# Reading a nanobody interface with the DNA polymerase III epsilon subunit

The target is the epsilon subunit of DNA polymerase III from unclassified Parcubacteria, possibly just one domain of it. The binding site spans strands, loops and a helical stretch.

Target sequence: MDFESLKKFNRETIEKMDPIGGLYFIFNDRQEIIFIGKSKNNKKELLKHLNNASNKSGCILKNNPTYFWTGFWLGSESLEDLIEIYNPICNK

Starting nanobody (VHH): QVQLQESGGGLVQAGGSLRLSCAASGYTFSLYIFGWYRQAPGKEREFVAAINTDGDTEYADSVKGRFTISRDNAKNTVYLQMNSLKPEDTAVYYCAAENYRSGFSTYWGQGTQVTVSS

The predicted pose of the binder on its target:
Amino acid sequence: MDFESLKKFNRETIEKMDPIGGLYFIFNDRQEIIFIGKSKNNKKELLKHLNNASNKSGCILKNNPTYFWTGFWLGSESLEDLIEIYNPICNK
Amino acid sequence: QVQLQESGGGLVQAGGSLRLSCAASGYTFSLYIFGWYRQAPGKEREFVAAINTDGDTEYADSVKGRFTISRDNAKNTVYLQMNSLKPEDTAVYYCAAENYRSGFSTYWGQGTQVTVSS
């Protein structure tokens, strides 16, 4: 997969985001999905994870978070469906 | 690559209607999730509506009941029907296409201006 489609999980990159709602996926350095979230403001939520300020942030930060991707609200697959499909370590 | 071209914007009186179109070319249209975002001057870009590959839709709370997103796979086009327009709907409207299952990429159009006068 081309790494250029994923964004780096760091403060510089996240602070440049528009505060768009939808899904977000966080990846480790091997491009494995470690967390899937849904928020009305993905920028704010990703900043919370960087600051270890959310319930799941500790797990995310412990698992070498390296990349992220954000997308639209989805109607056909729920957050629960995506968690079952990808089984991310931090969504337990 | 997917290329997106918005059209249908313009000036409209409050309470009026507009229909925006987003023509998509390039990769297979039916594999993409499409959405509309908008950005008013001095404000951050915000989600408006999305439609997935199965035709299911989601809307921002501020537009529910007034806006309708649809897609026509035969014409490779996404629509946003905007009814009961308000001055606060004034913004540049952007079409976007995403496919997280095969590459985690997002494509944006250049935007079309919608201005709602009181």

All structures and outcomes here are computed, and none has been confirmed by experiment. Numbering runs sequentially along each chain rather than by an antibody scheme. Mutations are always in the binder, and each trial is compared with the running best, initially the starting nanobody.

## Trial 1

Binder A50 in CDR2 rests on target F72, while A97 in CDR3 makes no lasting contact. Does changing A to S at position 50 and A to L at position 97 improve binding?

Prediction: No, it makes binding worse, and no reliable pose emerges. A hydroxyl may suit the aromatic ring poorly, or the larger leucine may disturb CDR3.

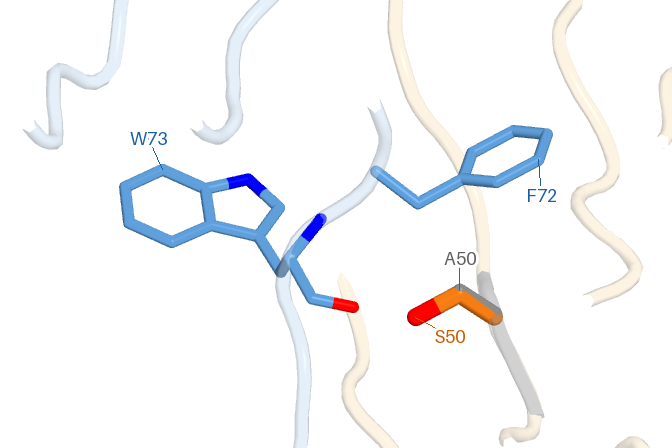
A to S at position 50, overlaid on the earlier pose, with the old side chain gray, the new one orange and target F72 and W73 blue. In every panel, a dashed line is a polar contact in that particular model; the text goes by what most predictions agree on, which may be fewer bonds.

## Trial 2

In CDR3, E98 lies against target G71 and F72 and hydrogen-bonds to the F72 backbone. Binder Y100 contacts target W69 and L82 and hydrogen-bonds to E77. How does a variant with E to Q at position 98 and Y to A at position 100 fare?

Prediction: It fares worse, with its placement uncertain. Losing the tyrosine ring plausibly empties a hydrophobic space, though the glutamine may contribute.

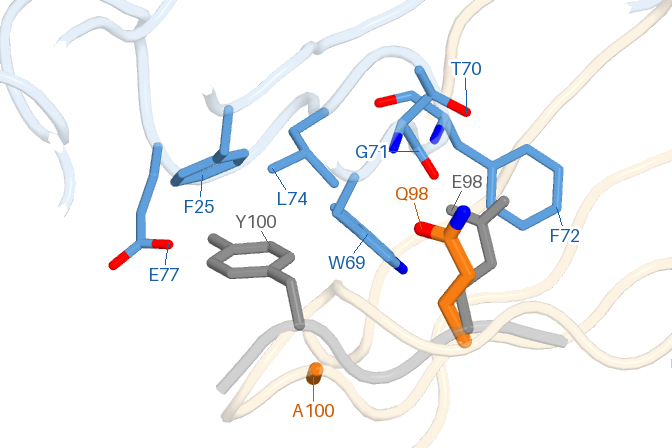
Y to A at position 100 and E to Q at position 98, overlaid on the earlier pose near target W69, F72 and E77.

## Trial 3

Binder E58 in CDR2 leans on target W73, and Y100 on target W69 and L82. Can E to K at position 58 with Y to R at position 100 be regarded as beneficial?

Prediction: No, it is detrimental, and the pose is unresolved. Arginine could in principle pair with target E77, but may replace the ring's packing poorly.

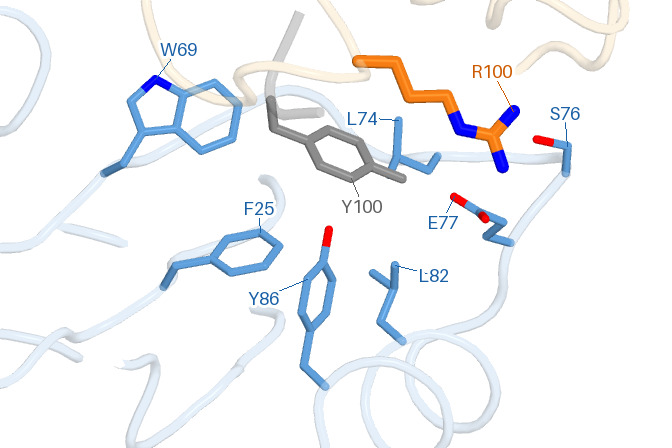
Y to R at position 100, overlaid on the earlier pose near target W69, E77 and L82.

## Trial 4

Binder I33 in CDR1 touches target F72. In CDR3, F104 nestles against target L6, F25, F27 and W69, and E58 and Y100 sit as before. How would binding shift with I to L at position 33, E to P at position 58, Y to R at position 100 and F to N at position 104?

Prediction: It would likely weaken. No dependable pose appears, perhaps because two aromatic rings give way to polar groups on a greasy surface.

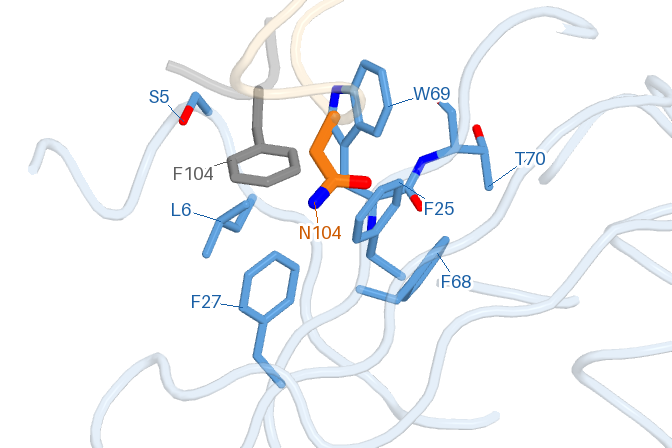
F to N at position 104, overlaid on the earlier pose near target F25, F27 and W69.

## Trial 5

Binder E58 contacts target W73, and E98 bonds to the target's F72 backbone. What do E to F at position 58 and E to M at position 98 do to affinity?

Prediction: They lower it, leaving no clear pose. Methionine cannot reproduce glutamate's hydrogen bond, which may outweigh any added hydrophobicity.

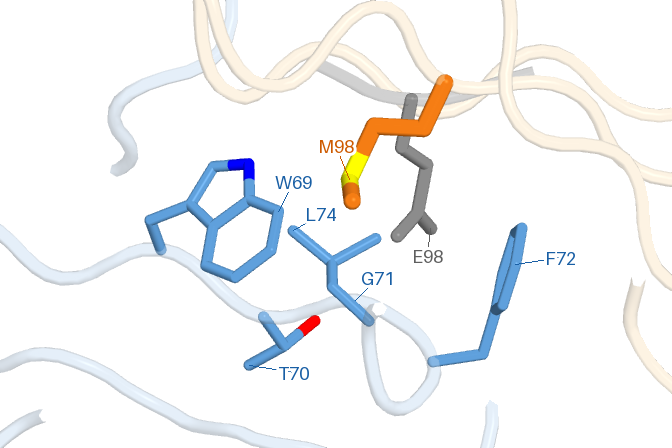
E to M at position 98, with target W69, G71 and F72.

## Trial 6

In CDR2, D56 only grazes target S76, and T57 has no consistent contact. Does changing D to N at position 56 and T to V at position 57 improve binding?

Prediction: Yes, and this becomes the running best. Both new residues brush target L74, and binder A50 and N52 now press against it. A less polar CDR2 may settle more easily beside this leucine.

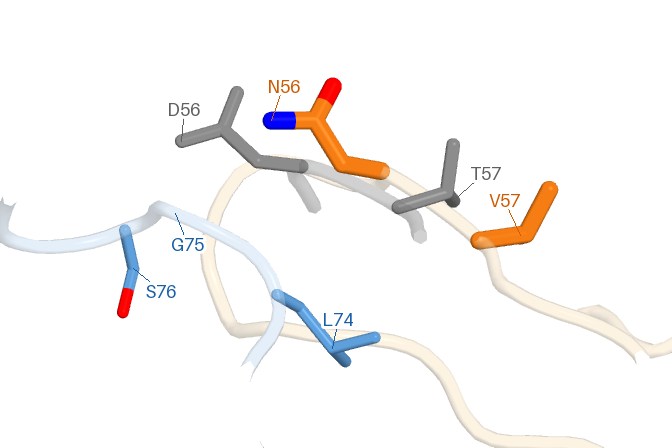
D to N at position 56 and T to V at position 57, with target L74, G75 and S76.

## Trial 7

Binder F34 in CDR1 skims target F72, and N56 skims target L74. How does a variant with F to P at position 34 and N to I at position 56 fare?

Prediction: It fares much worse, without a trustworthy pose. Such light contacts hardly explain this, though proline may distort the nanobody's fold.

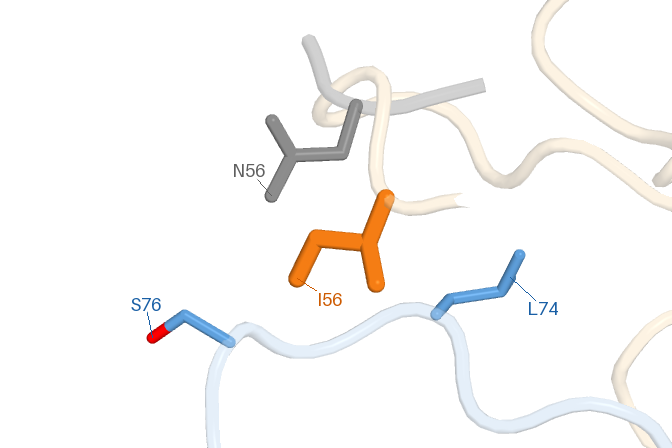
N to I at position 56, with target L74 and S76.

## Trial 8

Binder E58 now rests on target L74. Binder F104 contacts target L6, F25, F27, I33 and W69, with a backbone hydrogen bond to W69. Can E to K at position 58 with F to P at position 104 be regarded as beneficial?

Prediction: No, it is strongly detrimental, and the placement is uncertain. The charge reversal, the smaller ring or their combination could be responsible.

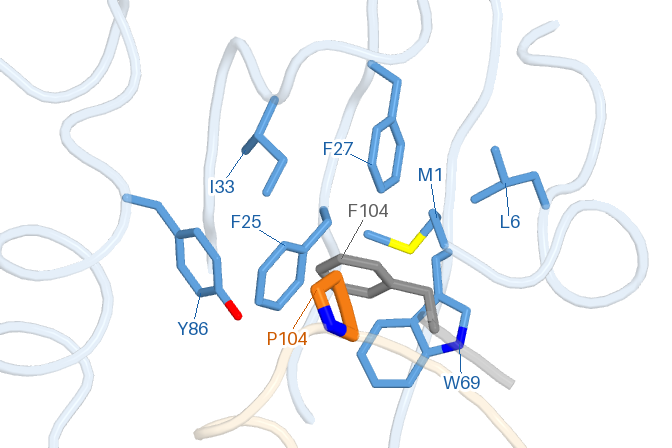
F to P at position 104, with target F25, F27 and W69.

## Trial 9

Binder I33 contacts target F72, I51 grazes target L74, and S105 touches target F3. Binder Y100 meets target L23, F25, W69 and L82 and hydrogen-bonds to E77 and Y86. How would binding shift with I to M at position 33, I to Q at position 51, Y to W at position 100 and S to P at position 105?

Prediction: It would likely weaken, and no pose is convincing. Tryptophan may fit the tyrosine's space badly, but any of the four could contribute.

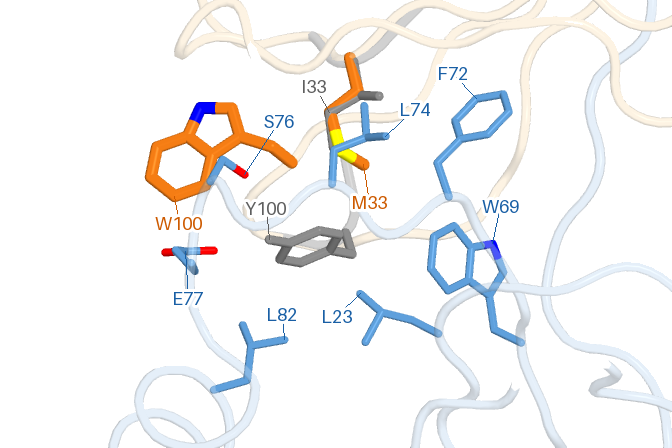
Y to W at position 100 and I to M at position 33, overlaid on the earlier pose near target W69, F72 and L82.

## Trial 10

Binder I33, A50 and E98 all contact target F72, while Y107 in CDR3 lies on target F3. What do I to K at position 33, A to L at position 50, E to F at position 98 and Y to L at position 107 do to affinity?

Prediction: They lower it sharply, and the pose is unresolved. Added charge and bulk probably disrupt the fit around target F72.

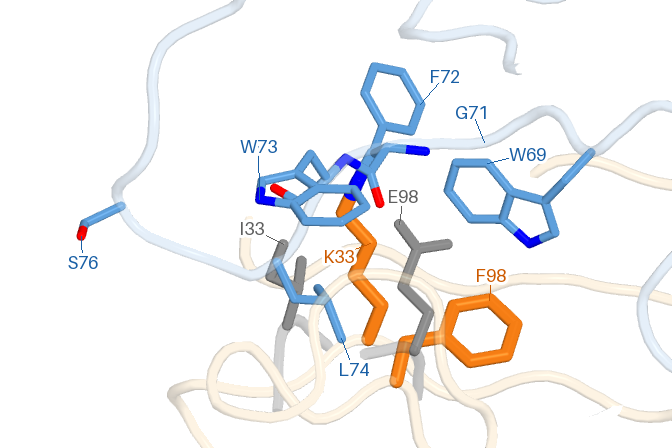
E to F at position 98 and I to K at position 33, with target G71, F72 and L74.

## Trial 11

Binder A50 and E58 touch target L74, A50 and E98 meet target F72, and D54 in CDR2 brushes target S76. Does changing A to G at position 50, D to R at position 54, and E to D at positions 58 and 98 improve binding?

Prediction: No, it makes binding much worse, with no reliable pose. Three side chains shorten and may no longer reach their partners.

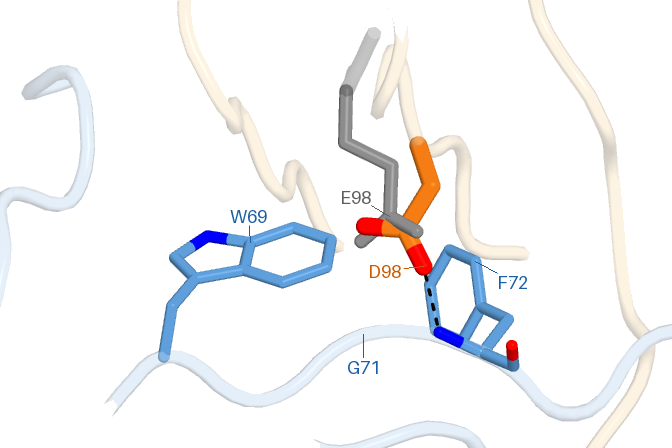
E to D at position 98, with target W69, G71 and F72.

## Trial 12

Binder F34 and G35 in CDR1 graze target F72, Y100 lies among target L23, F25, W69 and L82, and S105 touches target F3. How does a variant with F to M at position 34, G to A at position 35, Y to R at position 100 and S to T at position 105 fare?

Prediction: It fares much worse and cannot be placed with confidence. Putting a charge among hydrophobic residues is one plausible cause.

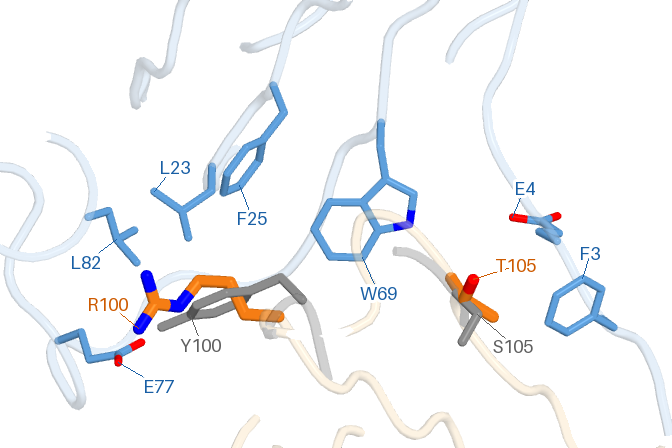
Y to R at position 100 and S to T at position 105, overlaid on the earlier pose near target F3, W69 and L82.

## Trial 13

Binder N52 in CDR2 rests on target L74 and hydrogen-bonds to its backbone, while G103 in CDR3 has no stable contact. Can N to D at position 52 with G to N at position 103 be regarded as beneficial?

Prediction: No, it is strongly detrimental, and no clear pose forms. A new acid close to binder D54 might be unfavorable, or asparagine might constrain CDR3.

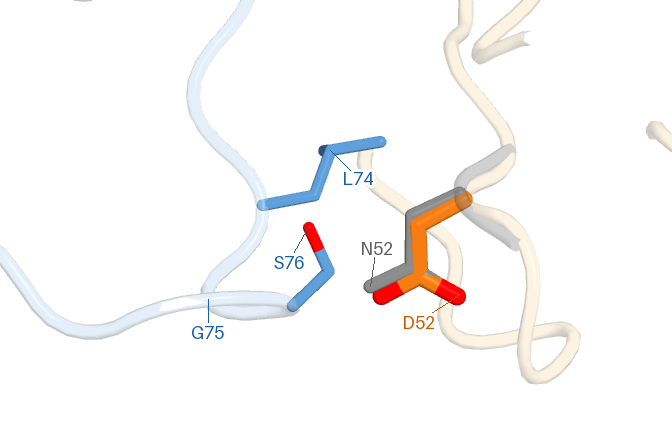
N to D at position 52, overlaid on the earlier pose near target L74, G75 and S76.

## Trial 14

Binder N52 bonds to target L74, D54 skims target S76, and S102 and G103 make no lasting contact. How would binding shift with N to D at position 52, D to G at position 54, S to V at position 102 and G to R at position 103?

Prediction: It would probably strengthen greatly, and this becomes the running best. Binder D52 hydrogen-bonds to the side chain and backbone of target S76, despite the like charge of nearby target E77. Binder G54 and N56 also bond to S76, while V102 and R103 brush target Y86. Some contacts go, including binder Y100's bond to target E77.

The contrast with trial 13 suggests that D52 depends on its surroundings. Glycine at position 54 may help by removing a neighboring charge and letting the loop bend, though no variant isolates it.

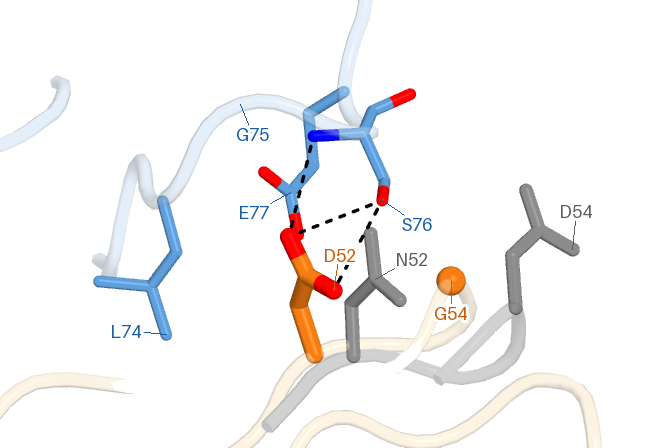
N to D at position 52 and D to G at position 54, with target L74, S76 and E77.

## Trial 15

Binder D52 holds target S76 through hydrogen bonds, and S105 grazes target E4 and W69. What do D to S at position 52 and S to K at position 105 do to affinity?

Prediction: They lower it sharply, and the pose shifts. Binder S52 makes no steady contact, and K105 only skims target S5 and W69. Binder G54 loses its bond to target S76, and N56 its bond to target L74, suggesting that the aspartate organizes this loop.

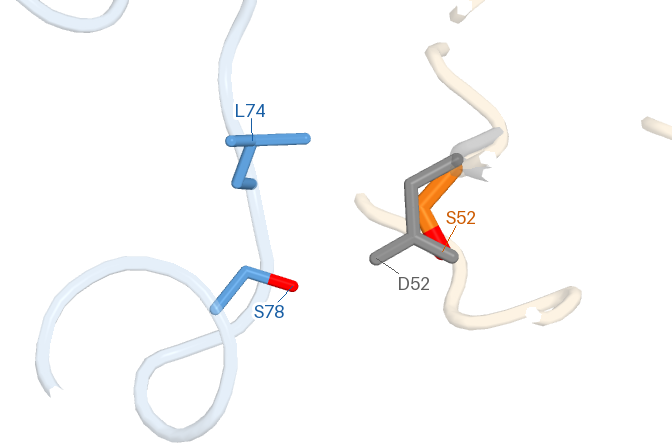
D to S at position 52, with the old binder overlaid on the new pose near target L74 and S78.

## Trial 16

Binder G54 bonds to target S76, F104 contacts target F25, F27, I33, W69 and Y86, S105 grazes target E4 and W69, and Y107 touches target F3. Does changing G to D at position 54, F to L at position 104, S to P at position 105 and Y to K at position 107 improve binding?

Prediction: No, it makes binding much worse, and the pose is uncertain. Acids again occupy both positions 52 and 54, as in trial 13, although the CDR3 mutations could also be responsible.

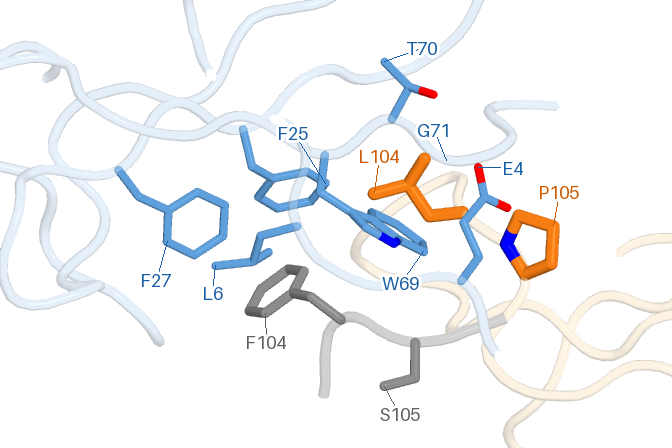
F to L at position 104 and S to P at position 105, overlaid on the earlier pose near target F25, F27 and W69.

## Trial 17

Binder F104 lies on the target's aromatic cluster and bonds to W69 through its backbone, while S105 lightly touches target E4 and W69. How does a variant with F to P at position 104 and S to R at position 105 fare?

Prediction: It fares better and becomes the running best. Binder P104 keeps contact with target F25, F27 and W69 but loses the hydrogen bond, and R105 only brushes W69. Binder V102 gains a backbone bond to target Y86, and framework R45 and Y94 reach target F3 and M1, respectively.

Proline may hold CDR3 in a useful shape here. Its different outcome in trial 8 could reflect the accompanying lysine at position 58 or the earlier loop sequences.

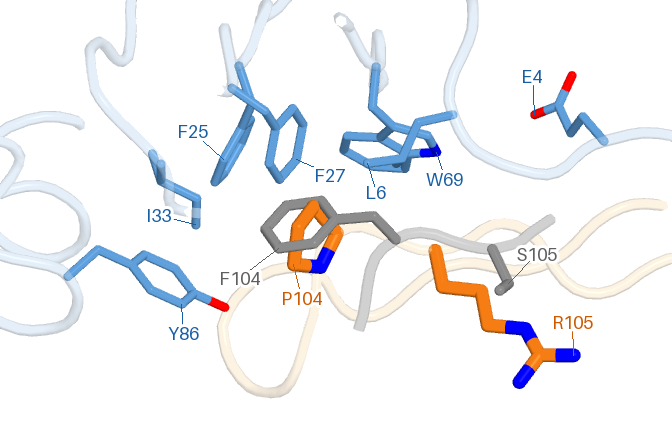
F to P at position 104 and S to R at position 105, with target F25, F27 and W69.

## The overall best design

The overall best carries the mutations from trials 6, 14 and 17. It is predicted to bind far better than the start, with a confidently modelled interface.

Final sequence: QVQLQESGGGLVQAGGSLRLSCAASGYTFSLYIFGWYRQAPGKEREFVAAIDTGGNVEYADSVKGRFTISRDNAKNTVYLQMNSLKPEDTAVYYCAAENYRVRPRTYWGQGTQVTVSS

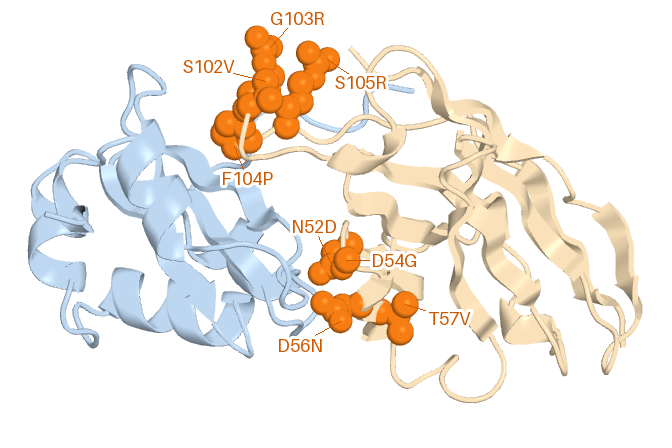
The whole final complex, with the target pale blue, the binder pale orange and side chains that differ from the start as orange spheres.

## What this target wants from a binder

The predictions favor a close fit around target F72, supplied by binder I33, Y37, F47 and A50, with E98 hydrogen-bonding to its backbone. They favor tyrosine at binder position 100, against target L23, F25, W69 and L82, and a nonpolar ring at position 104, against target F25, F27 and W69. Proline serves there in the final context.

The target's L74 to S76 loop is best met by short polar residues and a flexible turn: binder D52, G54 and N56, with E58 resting on target L74. Around the edges, binder R101 forms a salt bridge with target D81, the backbone at positions 102 and 103 bonds to target Y86, and the framework covers target M1 and F3.

The predictions argue against replacing binder I33, A50, E58, E98 or Y100, and against acids at both positions 52 and 54. Every trial combines mutations, so these preferences are inferences about groups of changes, and a mutation's effect can depend on its neighbors.